The target is a GNAT family acetyltransferase from Clostridia.

Target sequence: MGNEKKLEKEIVFEDYNKSHSEKLFDIIRKTWNYDQFASPKIARKLSVIFLYSCLAQQTFTKVALIDNVPVGVIMARNKSKERSNIKYKLKQFMAILSLLIHKEGRQTSKIFKGVSDTDAILLNEANRDYSGELVFFAVDSDCRGMGLGQKLFSKAKEYMKSDGMNDFYLFTDTTCNFGFYEHNGMIRRGEKREKVEVDGQIADMKFFIYDFNL

Starting minibinder sequence: MTKKELALLIELLIFMFIKNVSIYEVIIYFELAEKGDKDAYEKYKKYAKENPSEDAWRFYHRV

Here is the predicted structure of the unmutated complex.
């Protein structure tokens, strides 16, 4: 089935606000396939944690909307800027607590420990003092083929350059559209192969760090 | 979850907040306590003091 475009529909770009949150949870949950390894309740809790974790770190957010409905989002952070994100840190704390009181939540969260450790190794081995990071980037799968990814990515790069950053990095892996970053001139600085266990099955994955000089 | 277990989980999360330790360590040490390790909280606090993290609030970010 080809992508159904909303031809002639206007794409509006906004900063994040609360009215976006429910749809962003759905986009996160779908994009990261949480339902493949978590019950619906846990999958939603994971999406809530993900959003507030990103919001607690970001210094720039743009949400793409069509007919007032979020269809894509990008977040970046300037690592040299002090953040007054106590609101999102508290929301993240509550969401994490809500997840971890459930045994399934604790078990499911362990999947991400290996990824987190791998990302830290990749960053350390890249041996660079990066100015910025691309923290979150997703487009609703139902809206592919509209150039939304490129438009959001360009806005994030424009922000990072205008905010005085010299470079940025991101983490991705073989379950993501990492080719997009290569087509946009980003350089793979490192990779690690890891075996990730999900539902008693082992997936052989590669984890990447990419960077870009602004 | 028992009241005692919930209280411990909250204490570990508050300590994570204060000391900027990875959320995944909260899970590890909470499960040690569930298995009967009465020193789990002290072990966690020791680990946290020895291993500070700038990105402790980071649960999982991916692009």
């Amino acid at each position: 089935m080809g992508n159904e475009k909303k031809l002639e529909k206007e794409i509006v770009f906004e900063d994040y606000n609360k009215s976006h949150s429910e749809k962003l949870f759905d986009i996160i949950r779908k994009t990261w396939n949480y339902d493949q390894f978590a019950s619906p309740k846990i999958a939603r809790k994971l999406s809530v944690i993900f959003l507030y974790s990103c919001l607690a770190q970001q210094t720039f957010t743009k949400v793409a909307l069509i007919d007032n409905v979020p269809v894509g989002v990008i977040m970046a952070r300037n690592k040299s800027k002090e953040r007054s994100n106590i609101k999102y840190k508290l929301k993240q704390f509550m969401a994490i607590l809500s997840l971890l009181i459930h045994k399934e939540g604790r078990q499911t969260s362990k999947i991400f420990k290996g990824v987190s450790d791998t990302d830290a190794i990749l960053l350390n081995e890249a041996n660079r003092d990066y100015s910025g990071e691309l923290v979150f980037f997703a487009v609703d799968s139902d809206c592919r083929g509209m150039g939304l990814g490129q438009k959001l990515f360009s806005k994030a790069k424009e922000y990072m350059k205008s905010d005085g950053m010299n470079d940025f990095y991101l983490f991705t892996d073989t379950t993501c559209n990492f080719g997009f970053y290569e087509h946009n001139g980003m350089i793979r600085r490192g990779e690690k192969r890891e075996k990730v266990e999900v539902d008693g099955q082992i997936a052989d994955m590669k984890f990447f760090i990419y960077d870009f000089n602004l | 979850m028992t009241k005692k277990e919930l209280a411990l989980l909250i204490e570990l999360l508050i300590f994570m907040f204060i000391k900027n330790v990875s959320i995944y360590e909260v899970i590890i040490y909470f499960e040690l306590a569930e298995k009967g390790d009465k020193d789990a909280y002290e072990k966690y606090k020791k680990y946290a003091k020895e291993n500070p993290s700038e990105d402790a609030w980071r649960f999982y970010h991916r692009v």

Nothing here is measured: every structure and every effect on binding is a computed prediction.

## Mutant 1: position 56

Glycine in place of the binder's Ala56 is predicted to enhance affinity. Neither side chain keeps a steady contact with the target, but nearby Trp57 and Arg58 gain packing against the target's Ala56 and Gln57, respectively. Glycine's flexibility may help this C-terminal loop settle. The mutant becomes the current lead.

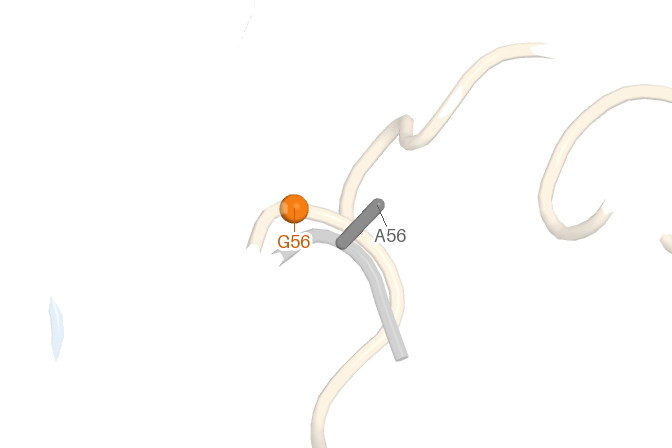
Glycine in place of Ala56, with old side chains gray and new ones orange; target residues, blue in the close-ups, are too distant to appear here. Each close-up shows one of several predicted models, with close polar atoms joined by dashes; a bond that most other predictions lack is treated as absent in the text.

## Mutant 2: position 13

With glutamate in place of Leu13, the modelled interaction is strongly disfavoured. From the binder's first helix, leucine rests on the target's Phe93, Ile96 and Leu97. Glutamate trades Ile96 for Met94, suggesting that in this design the charged group unsettles the helix's fit on a greasy surface. The current lead stays.

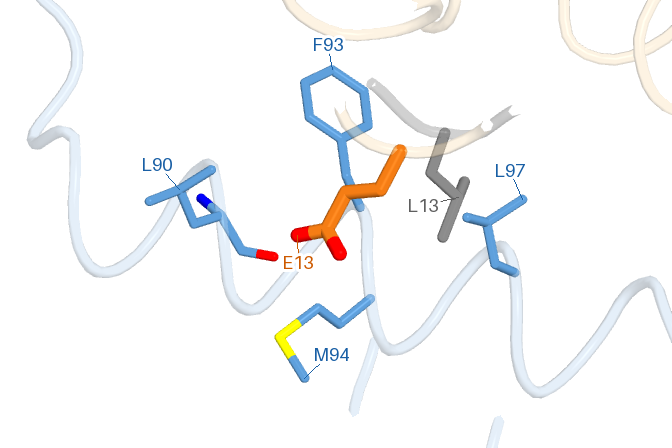
Glutamate in place of Leu13 by target Phe93, Met94 and Leu97, with the old binder overlaid on the new pose.

## Mutant 3: positions 9, 13 and 17

Tyrosine in place of Leu9, phenylalanine in place of Leu13 and isoleucine in place of Phe17 have a very unfavorable predicted effect on binding. Position 9 loses the target's Leu100 and Ile101, position 13 slides toward its Ile86 and Leu90, and position 17 nearly disengages. The first helix appears displaced, though no single swap can be blamed.

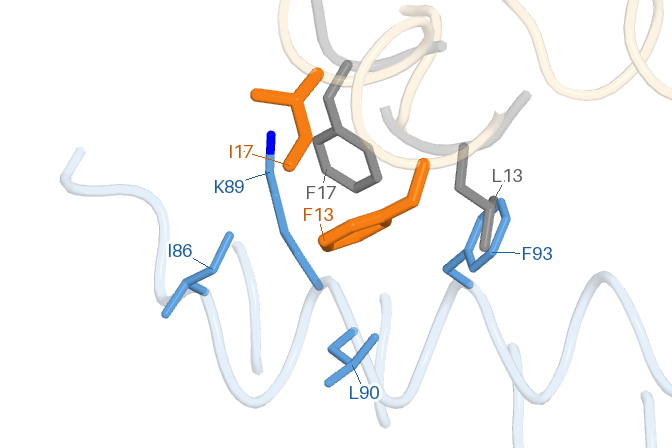
Phenylalanine in place of Leu13 and isoleucine in place of Phe17 by target Ile86, Leu90 and Phe93, with the old binder overlaid on the new pose.

## Mutant 4: positions 13, 16 and 58

Methionine in place of Leu13, leucine in place of Met16 and glutamine in place of Arg58 are predicted to reduce affinity sharply. Met13 keeps leucine's partners, and position 16 loses only a marginal contact. In the loop, Gln58 still hydrogen-bonds to the target's Gln57 but, being neutral, forfeits the salt bridge to its Glu133, a plausible part of the cost.

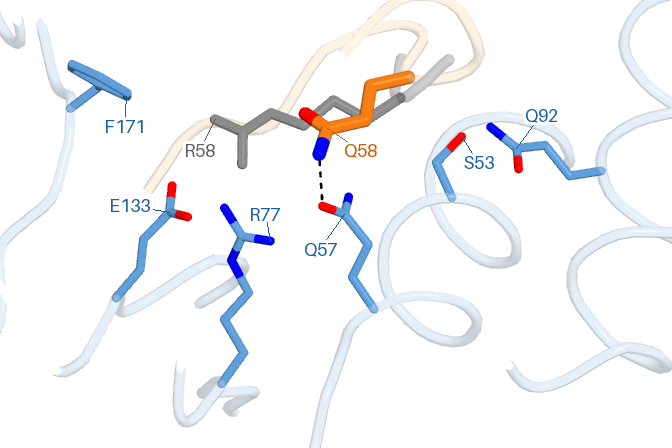
Glutamine in place of Arg58 near target Gln57, Arg77 and Glu133.

## Mutant 5: positions 10, 17 and 58

With leucine in place of Ile10, isoleucine in place of Phe17 and lysine in place of Arg58, the computed interaction is disfavoured. Leu10 still meets the target's Leu97. Ile17 keeps the target's Phe93 but misses Lys89, Gln92 and Ile96, which the ring reached. Lys58 loses the bonds to target Gln57 and Glu133 while remaining near the positive Arg77, so charge alone does not reproduce arginine's contacts.

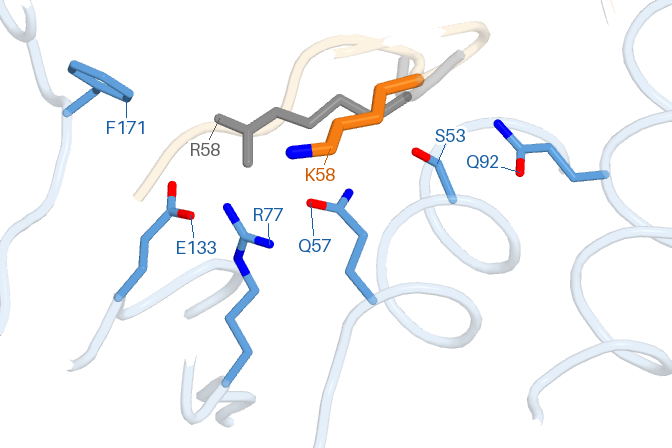
Lysine in place of Arg58 near target Gln57, Arg77 and Glu133.

## Mutant 6: positions 9, 10 and 60

For glutamate in place of Leu9, valine in place of Ile10 and phenylalanine in place of Tyr60, the expected effect on binding is very unfavorable. Positions 9 and 10 let go of the target patch formed by Leu97, Leu100 and Ile101, while Phe60 keeps target Phe50 and Phe112 but loses Val115. Lost hydrophobic cover along the first helix is a likely contributor.

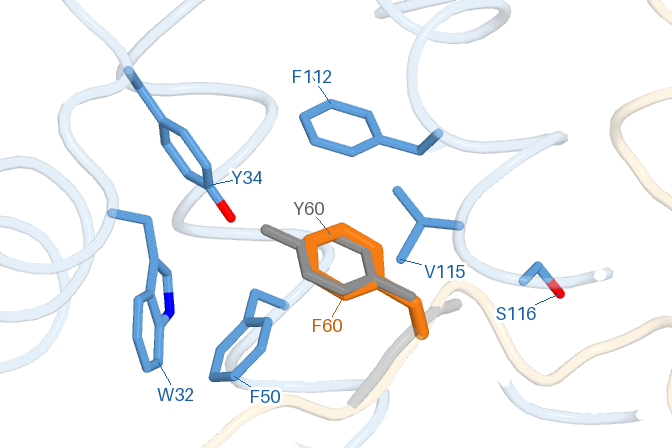
Phenylalanine in place of Tyr60 near target Phe50, Phe112 and Val115.

## Mutant 7: positions 14, 31 and 61

Tryptophan in place of Ile14, aspartate in place of Glu31 and tyrosine in place of His61 are predicted to be strongly affinity-reducing. Despite its size, Trp14 only grazes the target's Phe93, on which isoleucine packed. Asp31 preserves the salt bridge to target Lys110. Tyr61 touches more of the target but loses histidine's hydrogen bond to Ser53. Either large ring may fit poorly.

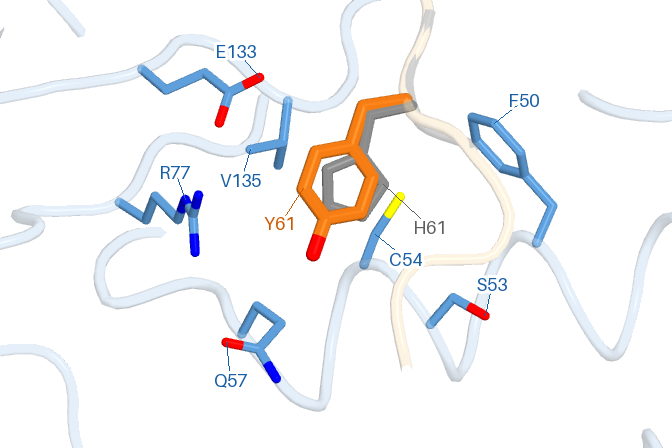
Tyrosine in place of His61 near target Ser53, Cys54, Glu133 and Val135.

## Mutant 8: positions 9, 25 and 60

With lysine in place of Leu9, tyrosine in place of Glu25 and isoleucine in place of Tyr60, the predicted interaction is heavily disfavoured. Ile60 retains tyrosine's partners, and position 25 had little contact to lose. Lys9 gives up leucine's hydrophobic packing and sits near the target's Arg106, so lost burial and charge repulsion are both suspects.

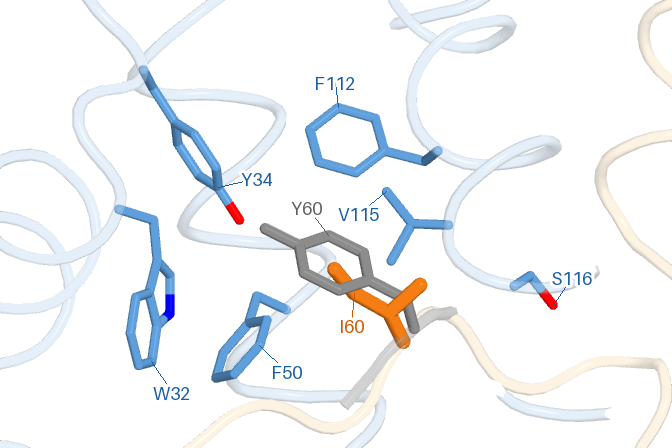
Isoleucine in place of Tyr60 near target Phe50, Phe112 and Val115.

## Mutant 9: positions 14, 24, 31 and 62

Valine in place of Ile14, isoleucine in place of Tyr24, proline in place of Glu31 and serine in place of Arg62 have a very unfavorable computed effect on binding. The binder cannot be placed reliably, so its new contacts are unknown. Serine cannot replicate Arg62's salt bridges to the target's Asp119 and Asp173. Proline may also distort the second helix, and it removes the charge that paired with target Lys110.

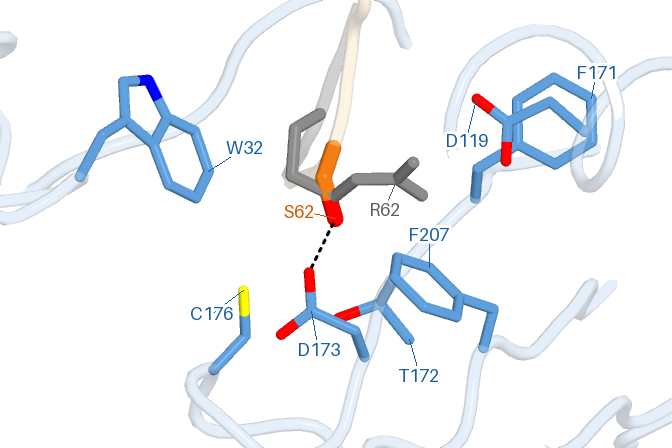
Serine in place of Arg62, with target Trp32, Asp119, Phe171 and Asp173.

## Mutant 10: positions 6, 10, 13 and 16

Methionine in place of Leu6, valine in place of Ile10, glutamate in place of Leu13 and aspartate in place of Met16 are expected to lower affinity greatly. Met6 just brushes the target's Met94, and the other new residues make no lasting contact. With a shorter side chain and added acids, the first helix seems to lift from the hydrophobic stretch around target Phe93 and Leu97.

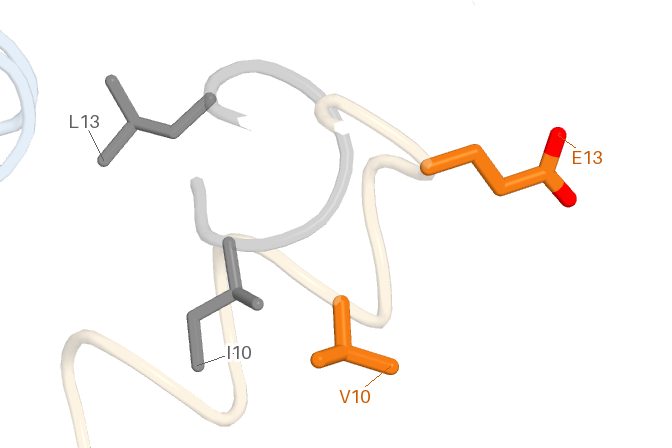
Glutamate in place of Leu13 and valine in place of Ile10, with the old binder overlaid on the new pose and no target residue near enough to draw.

## Mutant 11: position 30

With leucine in place of Phe30, the modelled interaction is disfavoured. Both residues pack against the target's Arg106 from the second helix, so the contacts do not explain the drop. An aromatic face may suit arginine's flat, charged group better than leucine does.

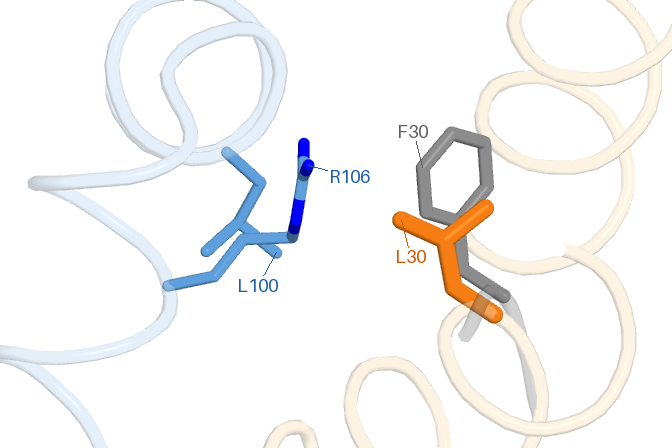
Leucine in place of Phe30 beside target Leu100 and Arg106.

## Mutant 12: positions 31, 59 and 62

For arginine in place of Glu31, valine in place of Phe59 and methionine in place of Arg62, the predicted effect on binding is very unfavorable. No trustworthy arrangement of the complex emerges. Each swap threatens an existing contact: Arg31 reverses the charge facing the target's Lys110, Val59 shrinks the group lying on its Ile49 and Phe112, and Met62 offers no charge to its aspartates.

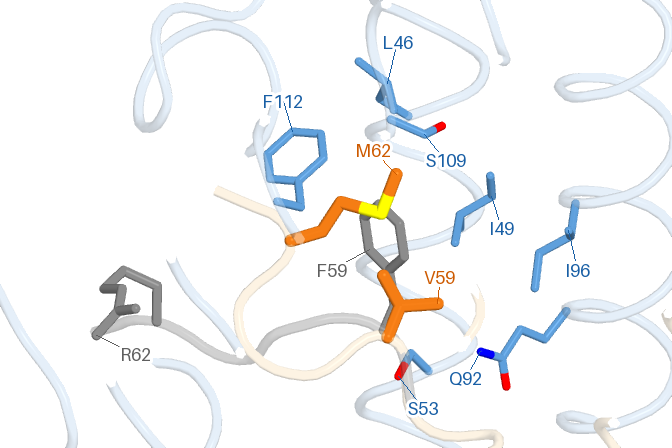
Methionine in place of Arg62 and valine in place of Phe59, overlaid on the earlier pose, with target Leu46, Ile49 and Phe112.

## Mutant 13: positions 6, 24, 25 and 60

Valine in place of Leu6, glutamate in place of Tyr24, methionine in place of Glu25 and glutamine in place of Tyr60 are predicted to reduce affinity. Positions 6 and 25 shed faint contacts, while Glu24 keeps the target's Lys113 and adds Phe112. Gln60 gains a hydrogen bond to target Tyr34 but loses Val115, and the binder's Arg62 slips off target Thr172 and Cys176. The new bond may not repay the lost packing.

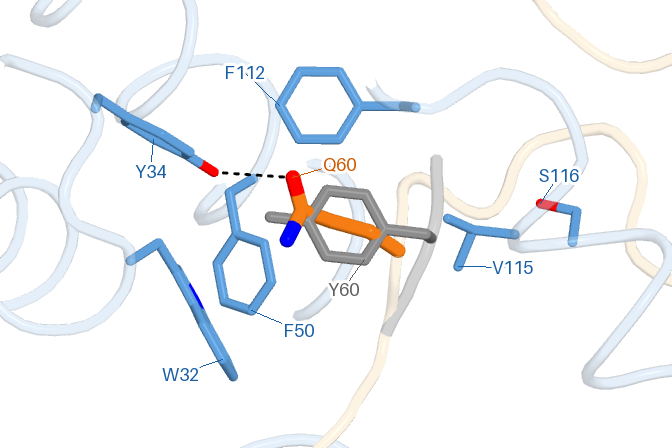
Glutamine in place of Tyr60 near target Tyr34, Phe50 and Phe112.

## Mutant 14: position 17

With glutamine in place of Phe17, the computed interaction is disfavoured. The ring lies across the target's Lys89, Gln92, Phe93 and Ile96, whereas glutamine only skims Lys89 and Phe93. This lone swap suggests that the site rewards a broad hydrophobic face.

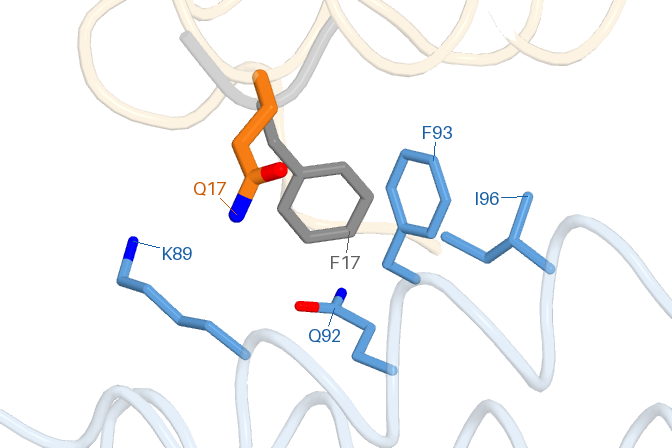
Glutamine in place of Phe17 near target Lys89, Gln92, Phe93 and Ile96.

## Mutant 15: position 13

Tryptophan in place of Leu13 has a very unfavorable expected effect on binding. It hydrogen-bonds to the backbone of the target's Phe93 but exchanges Ile96 for Met94. The binder's Ile10, Ile14 and Phe17 all lose packing, suggesting that the bulky ring pushes its neighbours away.

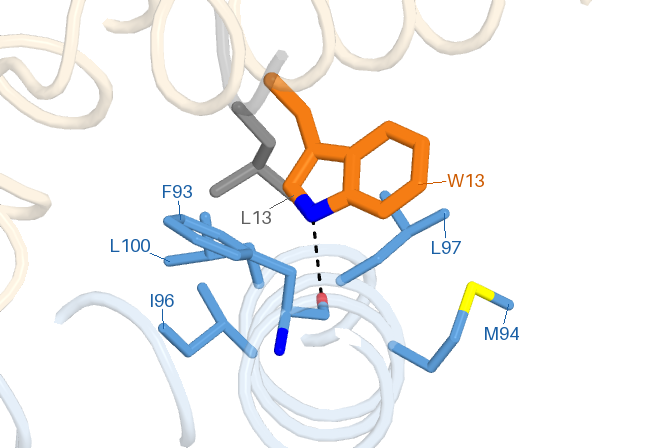
Tryptophan in place of Leu13 near target Phe93, Met94, Ile96 and Leu97.

## Mutant 16: positions 17, 27 and 58

Tyrosine in place of Phe17, phenylalanine in place of Ile27 and lysine in place of Arg58 are predicted to be affinity-reducing. Tyr17 hydrogen-bonds to the target's Gln92 and Phe93 backbone but loses Ile96. Phe27 gives up isoleucine's packing on target Leu100 and Arg106. Lys58 pairs with target Glu82 instead of Glu133, and the binder's Asp55 loses its salt bridge to target Arg77. The new polar contacts apparently fail to compensate.

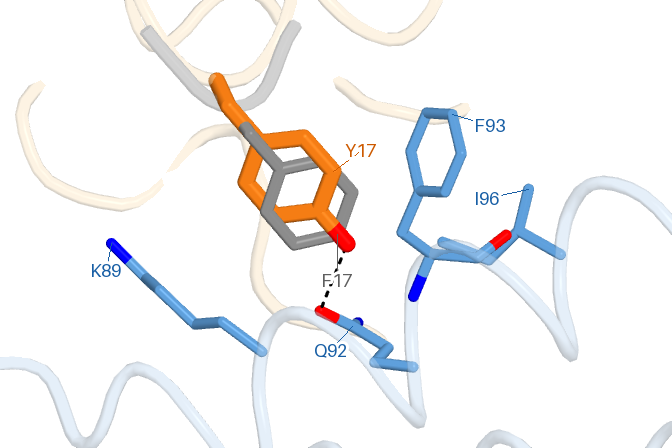
Tyrosine in place of Phe17 near target Lys89, Gln92, Phe93 and Ile96.

## Mutant 17: positions 39, 57, 60 and 61

With asparagine in place of Asp39, valine in place of Trp57, phenylalanine in place of Tyr60 and glutamine in place of His61, the modelled interaction is favoured. Position 39 stays out of contact. Val57 packs less widely than tryptophan but keeps the backbone hydrogen bond to the target's Gln92. Phe60 retains target Phe112 and trades Phe50 and Val115 for Trp32, while Gln61 loses the Ser53 bond and makes only light contacts.

These contacts do not readily explain the gain, though smaller side chains might ease crowding in the loop. All four swaps pass into the current lead.

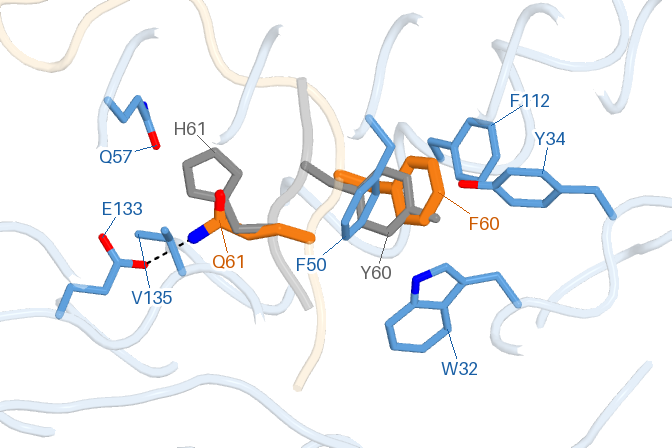
Glutamine in place of His61 and phenylalanine in place of Tyr60 near target Trp32, Phe50, Gln57 and Phe112.

## Mutant 18: positions 13, 28 and 34

For glutamate in place of Leu13, lysine in place of Ile28 and glutamine in place of Glu34, the predicted effect on binding is favorable. Unlike in mutant 2, Glu13 keeps the target's Phe93, Ile96 and Leu97, and it adds a hydrogen bond to the Leu97 backbone. Position 28 stays clear of the target, Gln34 gives up the salt bridge to its Arg106, and the binder's Tyr24 gains a hydrogen bond to target Ser116.

Glutamate at position 13 thus seems to depend on the surrounding sequence, and it cannot be credited alone. This mutant becomes the current lead.

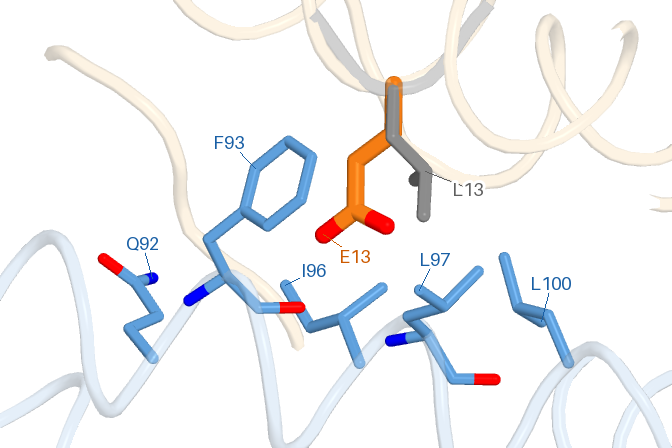
Glutamate in place of Leu13 near target Phe93, Ile96 and Leu97.

## What the target wants

The best design overall combines the swaps of mutants 1, 17 and 18. It is predicted to bind far better than the starting minibinder, with a confidently modelled interface.

Final sequence: MTKKELALLIELEIFMFIKNVSIYEVIKYFELAQKGDKNAYEKYKKYAKENPSEDGVRFFQRV

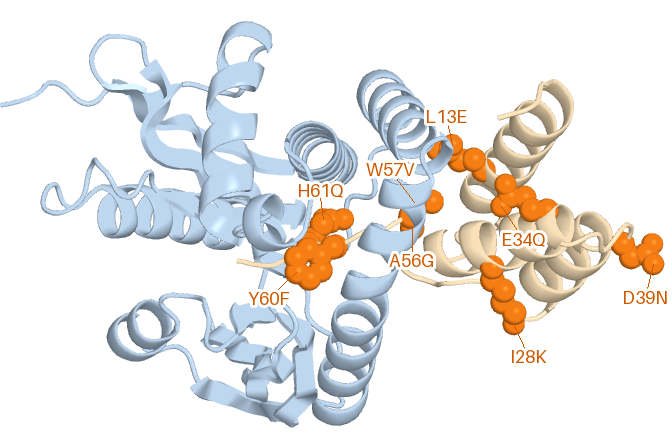
The whole final complex, with the target pale blue, the binder pale orange and side chains that differ from the start as orange spheres.

On the binder's first helix, the predictions favor hydrophobic Leu9, Ile10, Ile14 and Phe17 against the target's surface from Phe93 to Ile101. Position 13 takes leucine, or glutamate in a setting that preserves the same packing. On the second helix, they favor phenylalanine at 30 against target Arg106, with Ile27 covering target Leu100 and an acid at 31 facing target Lys110.

In the C-terminal loop, the favored design has flexible Gly56, with Val57, Phe60 and Gln61 supported only as a group. Arg58 pairs with target Glu133, Phe59 lies on target Ile49 and Phe112, and Arg62 bridges target Asp119 and Asp173. Val63, never varied, packs among the target's strands and hydrogen-bonds to the backbone of its Phe171.

The predictions argue against large rings at binder position 13 and glutamine at 17. Less directly, since these swaps came with others, they also discourage a charge at 9 and the replacement of Arg58 or Arg62.